A lysine projects from a loop of the target, a lipocalin-like domain-containing protein from Pedobacter, with an arginine as its immediate neighbor. The starting antibody Fv meets this basic loop with its light chain (LC), while its heavy chain (HC) rests on the adjoining strands. All structures and binding changes described here are a model's predictions, not observations.

Target sequence: MAFVALLFIACNGISQNNITGTYVNHASSEFSVADDTLIVEHDKDHNYLIHRTTKFQVIDEAGKKGRPQHETEEWKAVFDEGSQSMTENRKGRIISFDLTKGILTLENSTYQRIN

Starting Fv: VH: QVQLVQSGAEVKKPGSSVKVSCKASGGTFRNYVYSWVRQAPGQGLEWMGGIIPLTGIANYAQKFQGRVTITADESTSTAYMELSSLRSEDTAVYYCARGERGYLYFEFWGQGTLVTVSS VL: DIVMTQSPDSLAVSLGERATINCKSSQSLFDLDDFAHALAWYQQKPGQPPKLLIYWASTRASGVPDRFSGSGSGTDFTLTISSLQAEDVAVYYCQQHLELPATFGQGTKVEIK

Modelled complex:
């Protein structure tokens, strides 16, 4: 009885459109290697908070990786019902979601949902 | 090929409003960012805000929040900037500028619109 | 807001000589999306709108002559005109394009000596 009741609560939460969660991207190029994490959290009404952590190493002209570094950013974003997207406040970039594939797209960069 | 054509010069009294237009050609209007940058006489450049016509969402510099309204009309490929409660220090040339979405540098500029605020 | 400070305020350079303009930002302009410094340079001639010369600190915009080059990192940036031409007489502005609001330096006027 208690186990079945908990499953019903969890299933009801899962059945809603839910864009909150943790989204990750790994990218590498001739000039850098980076692991980028976006944690999307609902605030109030159409407002969201996005917590970014970027862990990276810059690659110099000789191909040598620099020291590991990390930076954090905090974004506010407003979800727009008409466009079904968010605009974040730091650069005005458009964020969209594909809930079927578990993908967040920040302009042209894709992040995979892990939770 | 890309062209931004702005409305003509205006003379305004303190306390009134001005609305400047910026008609765009070249490319697909809705896909870019249209920003407004002003330059007071003998002064530098000041970003006021911008809009993405695709979403209709505008962003404003805090200094102008509450006094500036930026809009876009896709049917005419025209961006607008309205500045209210005008003061003499709002006398400036107002430029519209186009950039790519997600990037805050401006490759294309309108010719500028002189707005003079005097009593 | 990121404050941009240029030096000098004005500069007189002989034709064919090198002109150097410095720009300093109040914080690092290193961009975590493009892994480059978000610094642009504009040229403005009297009665004209600004014209983009350089973005990402060192990338020349389309149609900009090779004599214009940008360099620098972190908070310190330089625009160099390797051989000044008569048509280069203008005011030059740096601009950070890292985050909203976009902010500009106060400008550097370049004249022929």
């Amino acid at each position: 009885m208690a186990f079945v009741a908990l499953l019903f609560i969890a299933c009801n939460g899962i059945s809603q459109n839910n864009i909150t969660g943790t989204y990750v991207n790994h990218a590498s190029s001739e000039f850098s290697v980076a692991d980028d994490t976006l944690i999307v959290e609902h605030d109030k009404d159409h407002n969201y908070l996005i917590h970014r952590t970027t862990k990276f190493q810059v690659i110099d002209e000789a191909g040598k990786k620099g020291r590991p570094q990390h930076e954090t950013e905090e974004w506010k974003a407003v979800f727009d019902e008409g466009s079904q997207s968010m605009t974040e406040n730091r650069k005005g970039r458009i964020i969209s979601f594909d809930l079927t594939k578990g993908i967040l797209t920040l302009e042209n960069s894709t992040y995979q949902r892990i939770n | 090929q890309v062209q931004l054509v702005q409305s003509g010069a205006e003379v305004k009294k303190p306390g009134s409003s001005v609305k400047v237009s910026c008609k765009a050609s070249g490319g697909t209007f809705r896909n870019y960012v249209y920003s407004w940058v002003r330059q007071a006489p003998g002064q530098g450049l000041e970003w006021m805000g911008g809009i993405i016509p695709l979403t209709g969402i505008a962003n404003y510099a805090q200094k102008f929040q509450g006094r500036v309204t930026i809009t876009a009309d896709e049917s005419t490929s025209t961006a607008y900037m309205e500045l209210s409660s005008l003061r003499s220090e709002d006398t400036a040339v107002y430029y519209c500028a186009r950039g790519e979405r997600g990037y805050l540098y401006f490759e294309f500029w309108g010719q500028g619109t002189l707005v003079t605020v005097s009593s | 807001d990121i404050v941009m400070t240029q030096s000098p305020d004005s500069l007189a350079v002989s034709l064919g000589e090198r002109a150097t303009i410095n720009c300093k930002s109040s914080q690092s302009l290193f961009d975590l999306d493009d892994f480059a410094h978000a610094l642009a340079w504009y040229q403005q001639k009297p009665g004209q709108p600004p014209k983009l010369l350089i973005y990402w600190a060192s990338t020349r915009a389309s149609g900009v002559p090779d004599r214009f080059s940008g360099s620098g990192s972190g908070t310190d940036f330089t625009l160099t005109i390797s051989s000044l031409q008569a048509e280069d007489v203008a005011v030059y502005y740096c601009q950070q394009h890292l985050e909203l609001p976009a902010t500009f330096g106060q400008g550097t006027k370049v004249e022929i000596k």

Numbering is sequential along each chain. Antibody residues carry HC or LC, and unprefixed residues belong to the target.

The lysine, Lys91, initially forms salt bridges with LC Asp31 and LC Asp33, and its neighbor Arg90 pairs with LC Glu99. Other LC side chains cover Phe56, while the HC gathers around Ile94 and Thr87. Each design is made from the reference, the best design so far, and compared with it.

## Design 1: HC L104F, LC F35R and LC L100I

Together, HC L104F, LC F35R and LC L100I give a large predicted loss. In the reference, HC Leu104 in CDR-H3 grazes Lys91, and LC Phe35 in CDR-L1 lies against Ser32, Ala34 and Phe56. LC Leu100 in CDR-L3 packs against Arg90 and Lys91, with a backbone hydrogen bond to Arg90.

The edited Fv cannot be placed reliably, so its contacts are unknown. An arginine may be unwelcome near this basic site, but no edit can be singled out.

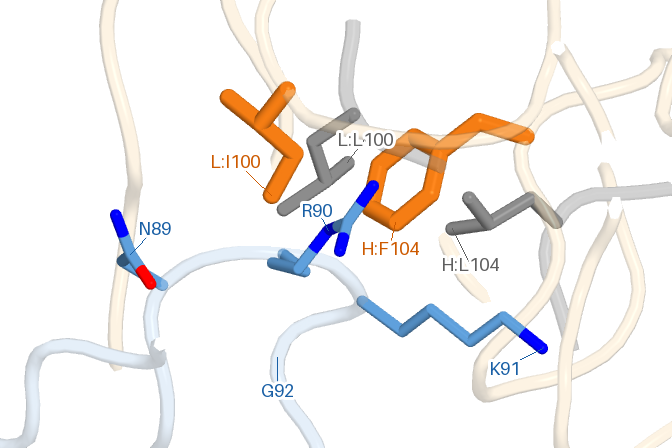
LC L100I and HC L104F near Asn89, Arg90, Lys91 and Gly92, with old side chains gray, new ones orange and target residues blue. Dashes in these pictures mark polar contacts in a single prediction; the text follows the consensus of the predictions, so the two can differ.

## Design 2: LC L98E

LC L98E, in CDR-L3, outperforms the reference in silico. The leucine only brushes Arg90 and Lys91, whereas the glutamate forms salt bridges with both and packs against Arg90. Matching the loop's charge apparently outweighs the cost of approaching the acidic Glu73. This design becomes the reference.

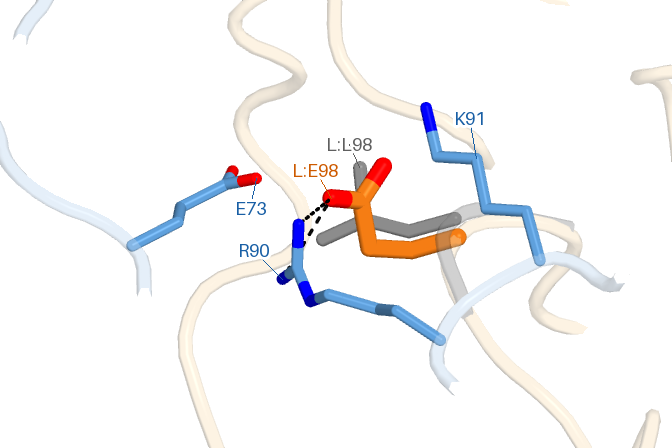
LC L98E with Glu73, Arg90 and Lys91.

## Design 3: LC L32Y and LC D33E

With LC L32Y and LC D33E in CDR-L1, predicted binding is weaker. The tyrosine keeps the leucine's packing on Phe56, Glu71 and Glu73, reaches Thr54 and hydrogen-bonds to Glu73, but the backbone hydrogen bond to Arg52 disappears. The glutamate preserves the salt bridges to Arg52, Lys91 and Arg93, while trading an acidic neighbor, Asp36, for Glu73.

LC Phe30 also loses Phe56. The larger side chains may unsettle the loop, though their effects cannot be separated.

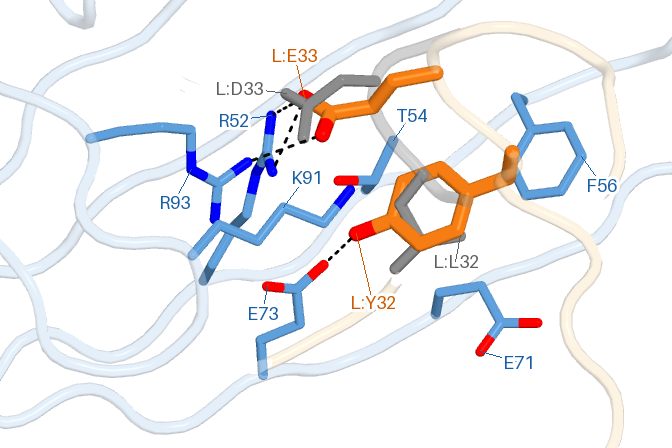
LC L32Y and LC D33E among Arg52, Phe56, Glu71, Glu73, Lys91 and Arg93.

## Design 4: HC I52F

HC I52F, in CDR-H2, ranks lower than the reference. Isoleucine and phenylalanine both pack against Ile94, so the contacts offer no clear explanation. The rigid ring may be too bulky here, and it finds no new partner.

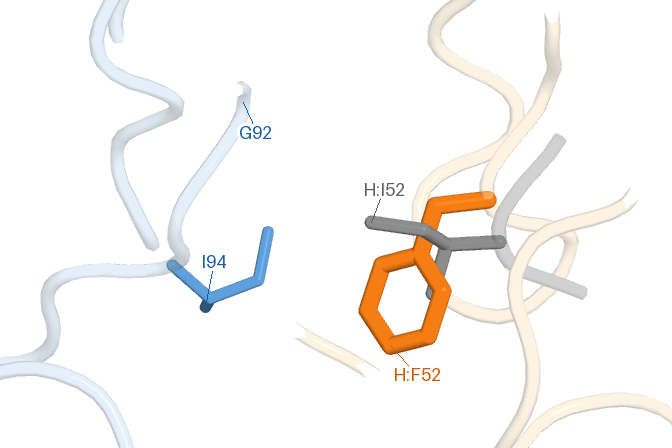
HC I52F beside Gly92 and Ile94.

## Design 5: LC F30V

The CDR-L1 edit LC F30V is far inferior by the score. The phenylalanine rests on Phe56, but valine makes no lasting contact with the target. Nearby, LC Leu32 loses its backbone hydrogen bond to Arg52 and its packing on Glu73. This suggests that the ring helps shape the loop as well as touching the target.

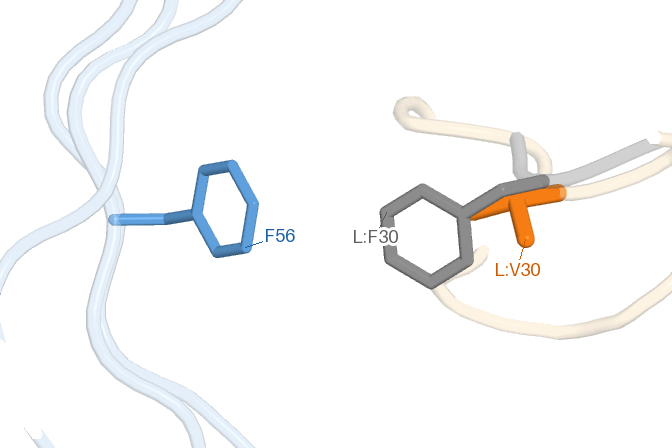
LC F30V opposite Phe56.

## Design 6: HC I57T and HC R101P

Combining HC I57T in CDR-H2 with HC R101P in CDR-H3 brings a predicted gain. Threonine packs on Thr87 as isoleucine did. Proline keeps the arginine's contact with Ile94 but gives up its salt bridge to Glu107. HC Ile52 now reaches Thr87, and HC Leu54 settles against Ser83 and Ile94, although HC Thr55 leaves Ile94.

Proline may stiffen its loop, or the smaller side chains may let CDR-H2 sit better. The gain comes despite losing the contact of LC Phe30 with Phe56 and the bond from LC Leu32 to Arg52, so those losses alone are unlikely to explain design 5. Both edits enter the reference.

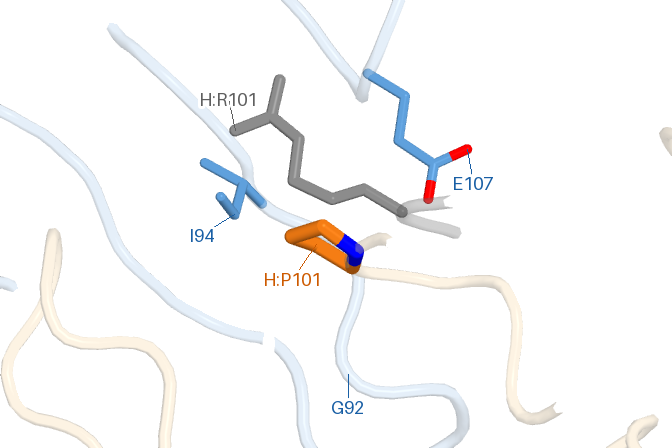
HC R101P with Gly92, Ile94 and Glu107.

## Design 7: HC I52T, HC G99S and LC L32I

The design carrying HC I52T, HC G99S and LC L32I ranks higher. HC Thr52 keeps Ile94 but releases Thr87. HC position 99, in CDR-H3, has no stable target contact as either glycine or serine. LC Ile32 adds Thr54 to the leucine's packing on Phe56 and Glu71, while LC Asp33 loses its salt bridge to Lys91.

Compact, branched side chains may suit these strand surfaces, but credit belongs to the set, and all three edits are carried forward.

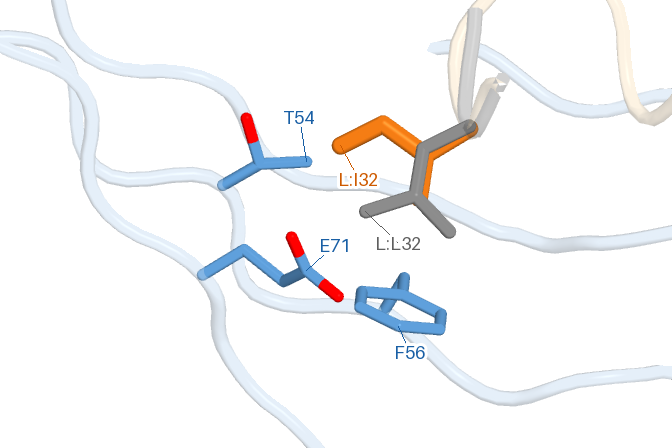
LC L32I against Thr54, Phe56 and Glu71.

## Design 8: HC T55S and LC D31N

Predicted binding is much weaker with HC T55S in CDR-H2 and LC D31N in CDR-L1. Serine retains the threonine's hydrogen bond to Thr87 but, lacking its methyl group, no longer packs on Ser85 and Met86. The neutral asparagine merely skims Lys91, where aspartate made a salt bridge.

Either loss could matter, and a new backbone hydrogen bond between HC Gly102 and Lys91 evidently does not compensate.

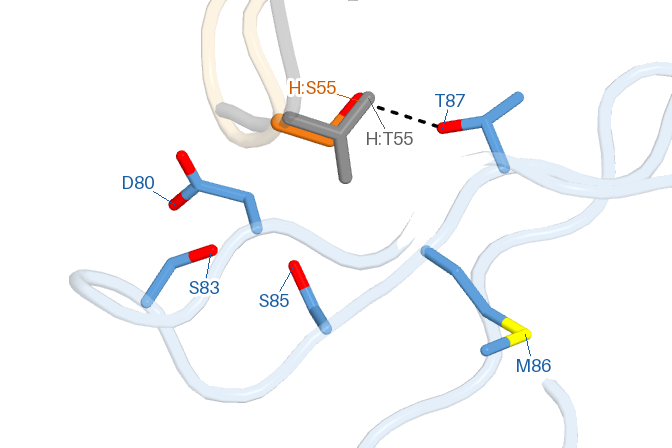
HC T55S near Ser85, Met86 and Thr87.

## Design 9: LC E99W

LC E99W, in CDR-L3, leaves predicted binding about level. Tryptophan packs against Arg90 as glutamate did, but cannot form the salt bridge. Meanwhile LC Glu98 gains packing and a backbone hydrogen bond with Arg90, and LC Leu100 reaches Asn89. These contacts may offset the missing charge. The reference keeps its glutamate.

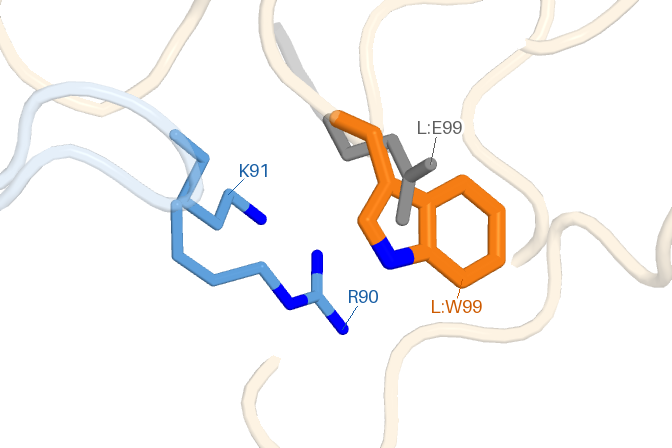
LC E99W beside Arg90 and Lys91.

## Design 10: HC G102L

A large predicted loss follows HC G102L in CDR-H3. The glycine makes a backbone hydrogen bond with Gly92, whereas leucine packs on Arg93 and Glu107 without that bond. The Fv shifts: LC Phe30 and LC Phe35 gain contacts, but HC Thr52 and HC Leu54 leave Ile94, and the latter also leaves Ser83. The close approach of the backbones probably allows no room for such a side chain.

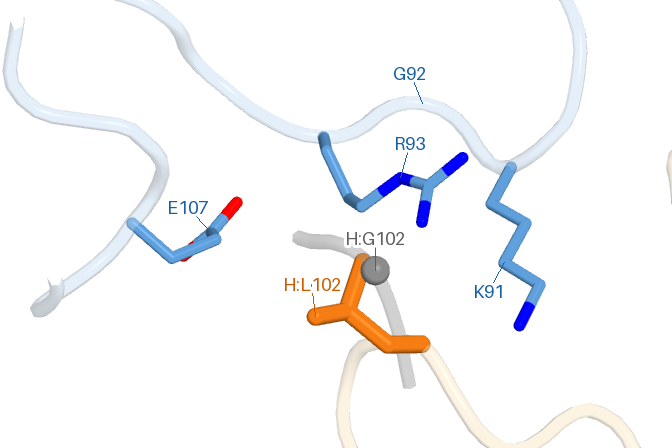
HC G102L near Gly92, Arg93 and Glu107.

## Design 11: HC L54T and HC G102F

Paired, HC L54T and HC G102F underperform by a wide margin in silico. In CDR-H2, the leucine packs on Ser83 and Ile94 and hydrogen-bonds to Ser83 through its backbone, while threonine holds no persistent contact. The phenylalanine lies against Gly92, Arg93 and Glu107 in place of the glycine's backbone bond.

Again the Fv shifts, pulling HC Thr52 off Ile94 and HC Thr55 off Ser85 and Met86. The resemblance to design 10 implicates bulk at HC position 102, although HC L54T may contribute.

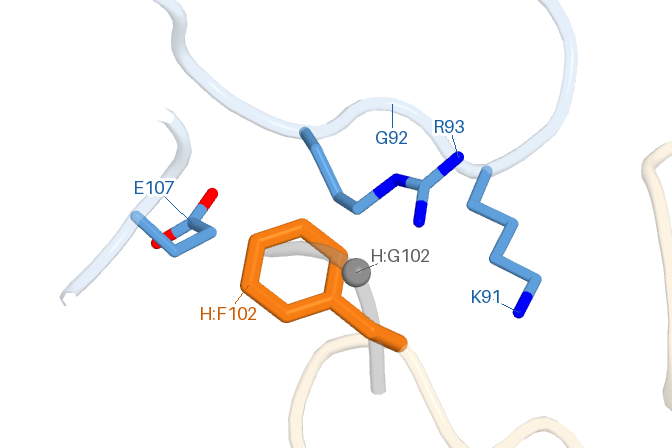
HC G102F near Gly92, Arg93 and Glu107.

## Design 12: HC T55H

HC T55H ranks far lower. Histidine keeps the threonine's packing on Ser85 and Met86 and its hydrogen bond to Thr87, and even adds packing on Thr87. However, HC Leu54 loses Ile94. The ring may nudge its neighbor away, though this hardly accounts for the size of the drop.

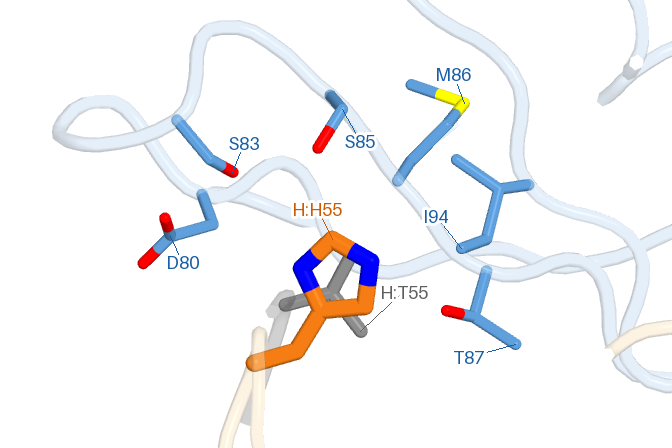
HC T55H with Ser85, Met86, Thr87 and Ile94.

## Design 13: HC T57L and LC E99D

The combination of HC T57L and LC E99D is markedly inferior by the score. Leucine adds Val78 to the threonine's contact with Thr87. Aspartate, like glutamate, packs on Arg90 and forms a salt bridge with it. Elsewhere, the backbone bond between HC Gly102 and Gly92 is lost. The longer leucine could displace the HC, or the shorter acid could tug on the interface, but neither is tested alone.

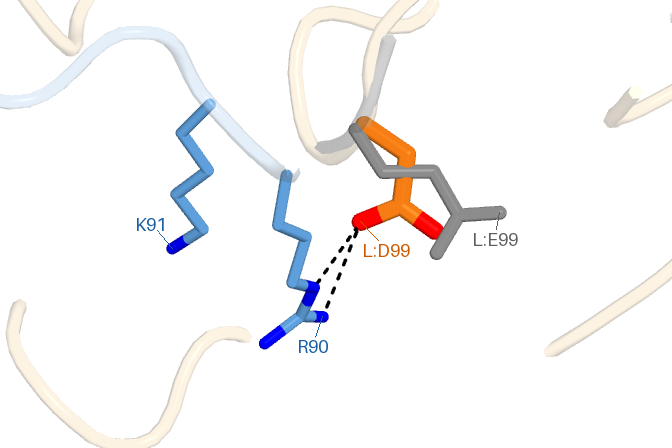
LC E99D beside Arg90 and Lys91.

## Design 14: HC T52N and LC L100F

HC T52N with LC L100F underperforms in silico. Asparagine only grazes Thr87 and Ile94, where threonine packed against Ile94, and HC Leu54 loses Ile94 too. The phenylalanine preserves the leucine's contacts, including the backbone bond to Arg90, and extends to Asn89 and Gly92. Poorer coverage of Ile94 may outweigh this added packing, though the ring could carry its own cost.

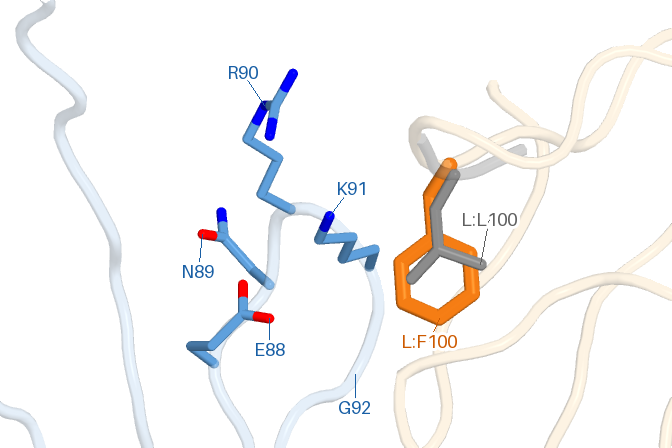
LC L100F along Asn89, Arg90, Lys91 and Gly92.

## The final reference

Design 7 is the best overall, with a confidently modelled interface and a large predicted gain over the start. It carries HC I52T, I57T, G99S and R101P, plus LC L32I and L98E.

Final Fv: VH: QVQLVQSGAEVKKPGSSVKVSCKASGGTFRNYVYSWVRQAPGQGLEWMGGITPLTGTANYAQKFQGRVTITADESTSTAYMELSSLRSEDTAVYYCARSEPGYLYFEFWGQGTLVTVSS VL: DIVMTQSPDSLAVSLGERATINCKSSQSLFDIDDFAHALAWYQQKPGQPPKLLIYWASTRASGVPDRFSGSGSGTDFTLTISSLQAEDVAVYYCQQHEELPATFGQGTKVEIK

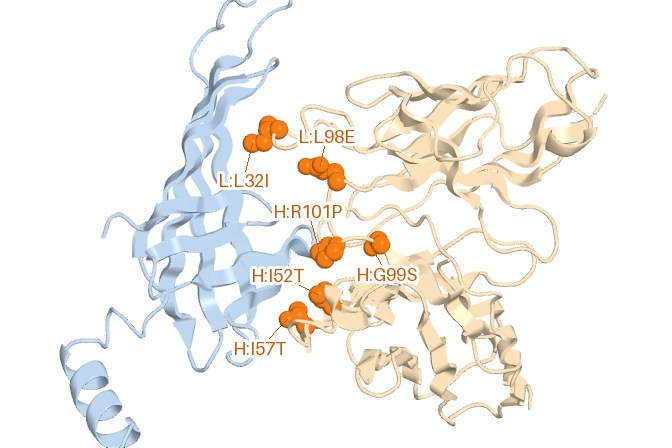
The final complex, with the target pale blue, the Fv pale orange and side chains that differ from the start as orange spheres.

## What the target asks of a binder

The predictions favor acidic side chains facing the basic patch: LC Glu98 at Arg90 and Lys91, LC Asp31 at Lys91, and LC Asp33 at Arg52 and Arg93. Of these, only LC Glu98 is tested in isolation. LC position 99 accepts either glutamate or tryptophan against Arg90, while LC Leu100 holds that residue's backbone.

On the strands, they favor close-fitting packing, with LC Ile32 on Phe56 and the LC Phe30 ring retained nearby. HC Thr52, HC Leu54 and HC Pro101 cover Ile94, and HC Thr55 and HC Thr57 meet Thr87. HC position 102 is best left as glycine, allowing a backbone bond to Gly92.

They disfavor bulk at HC position 102, rings at HC positions 52 and 55, and trimming LC Phe30 to valine. Extra contacts at an edited residue are a poor guide, particularly when its neighbors lose their hold on Ile94.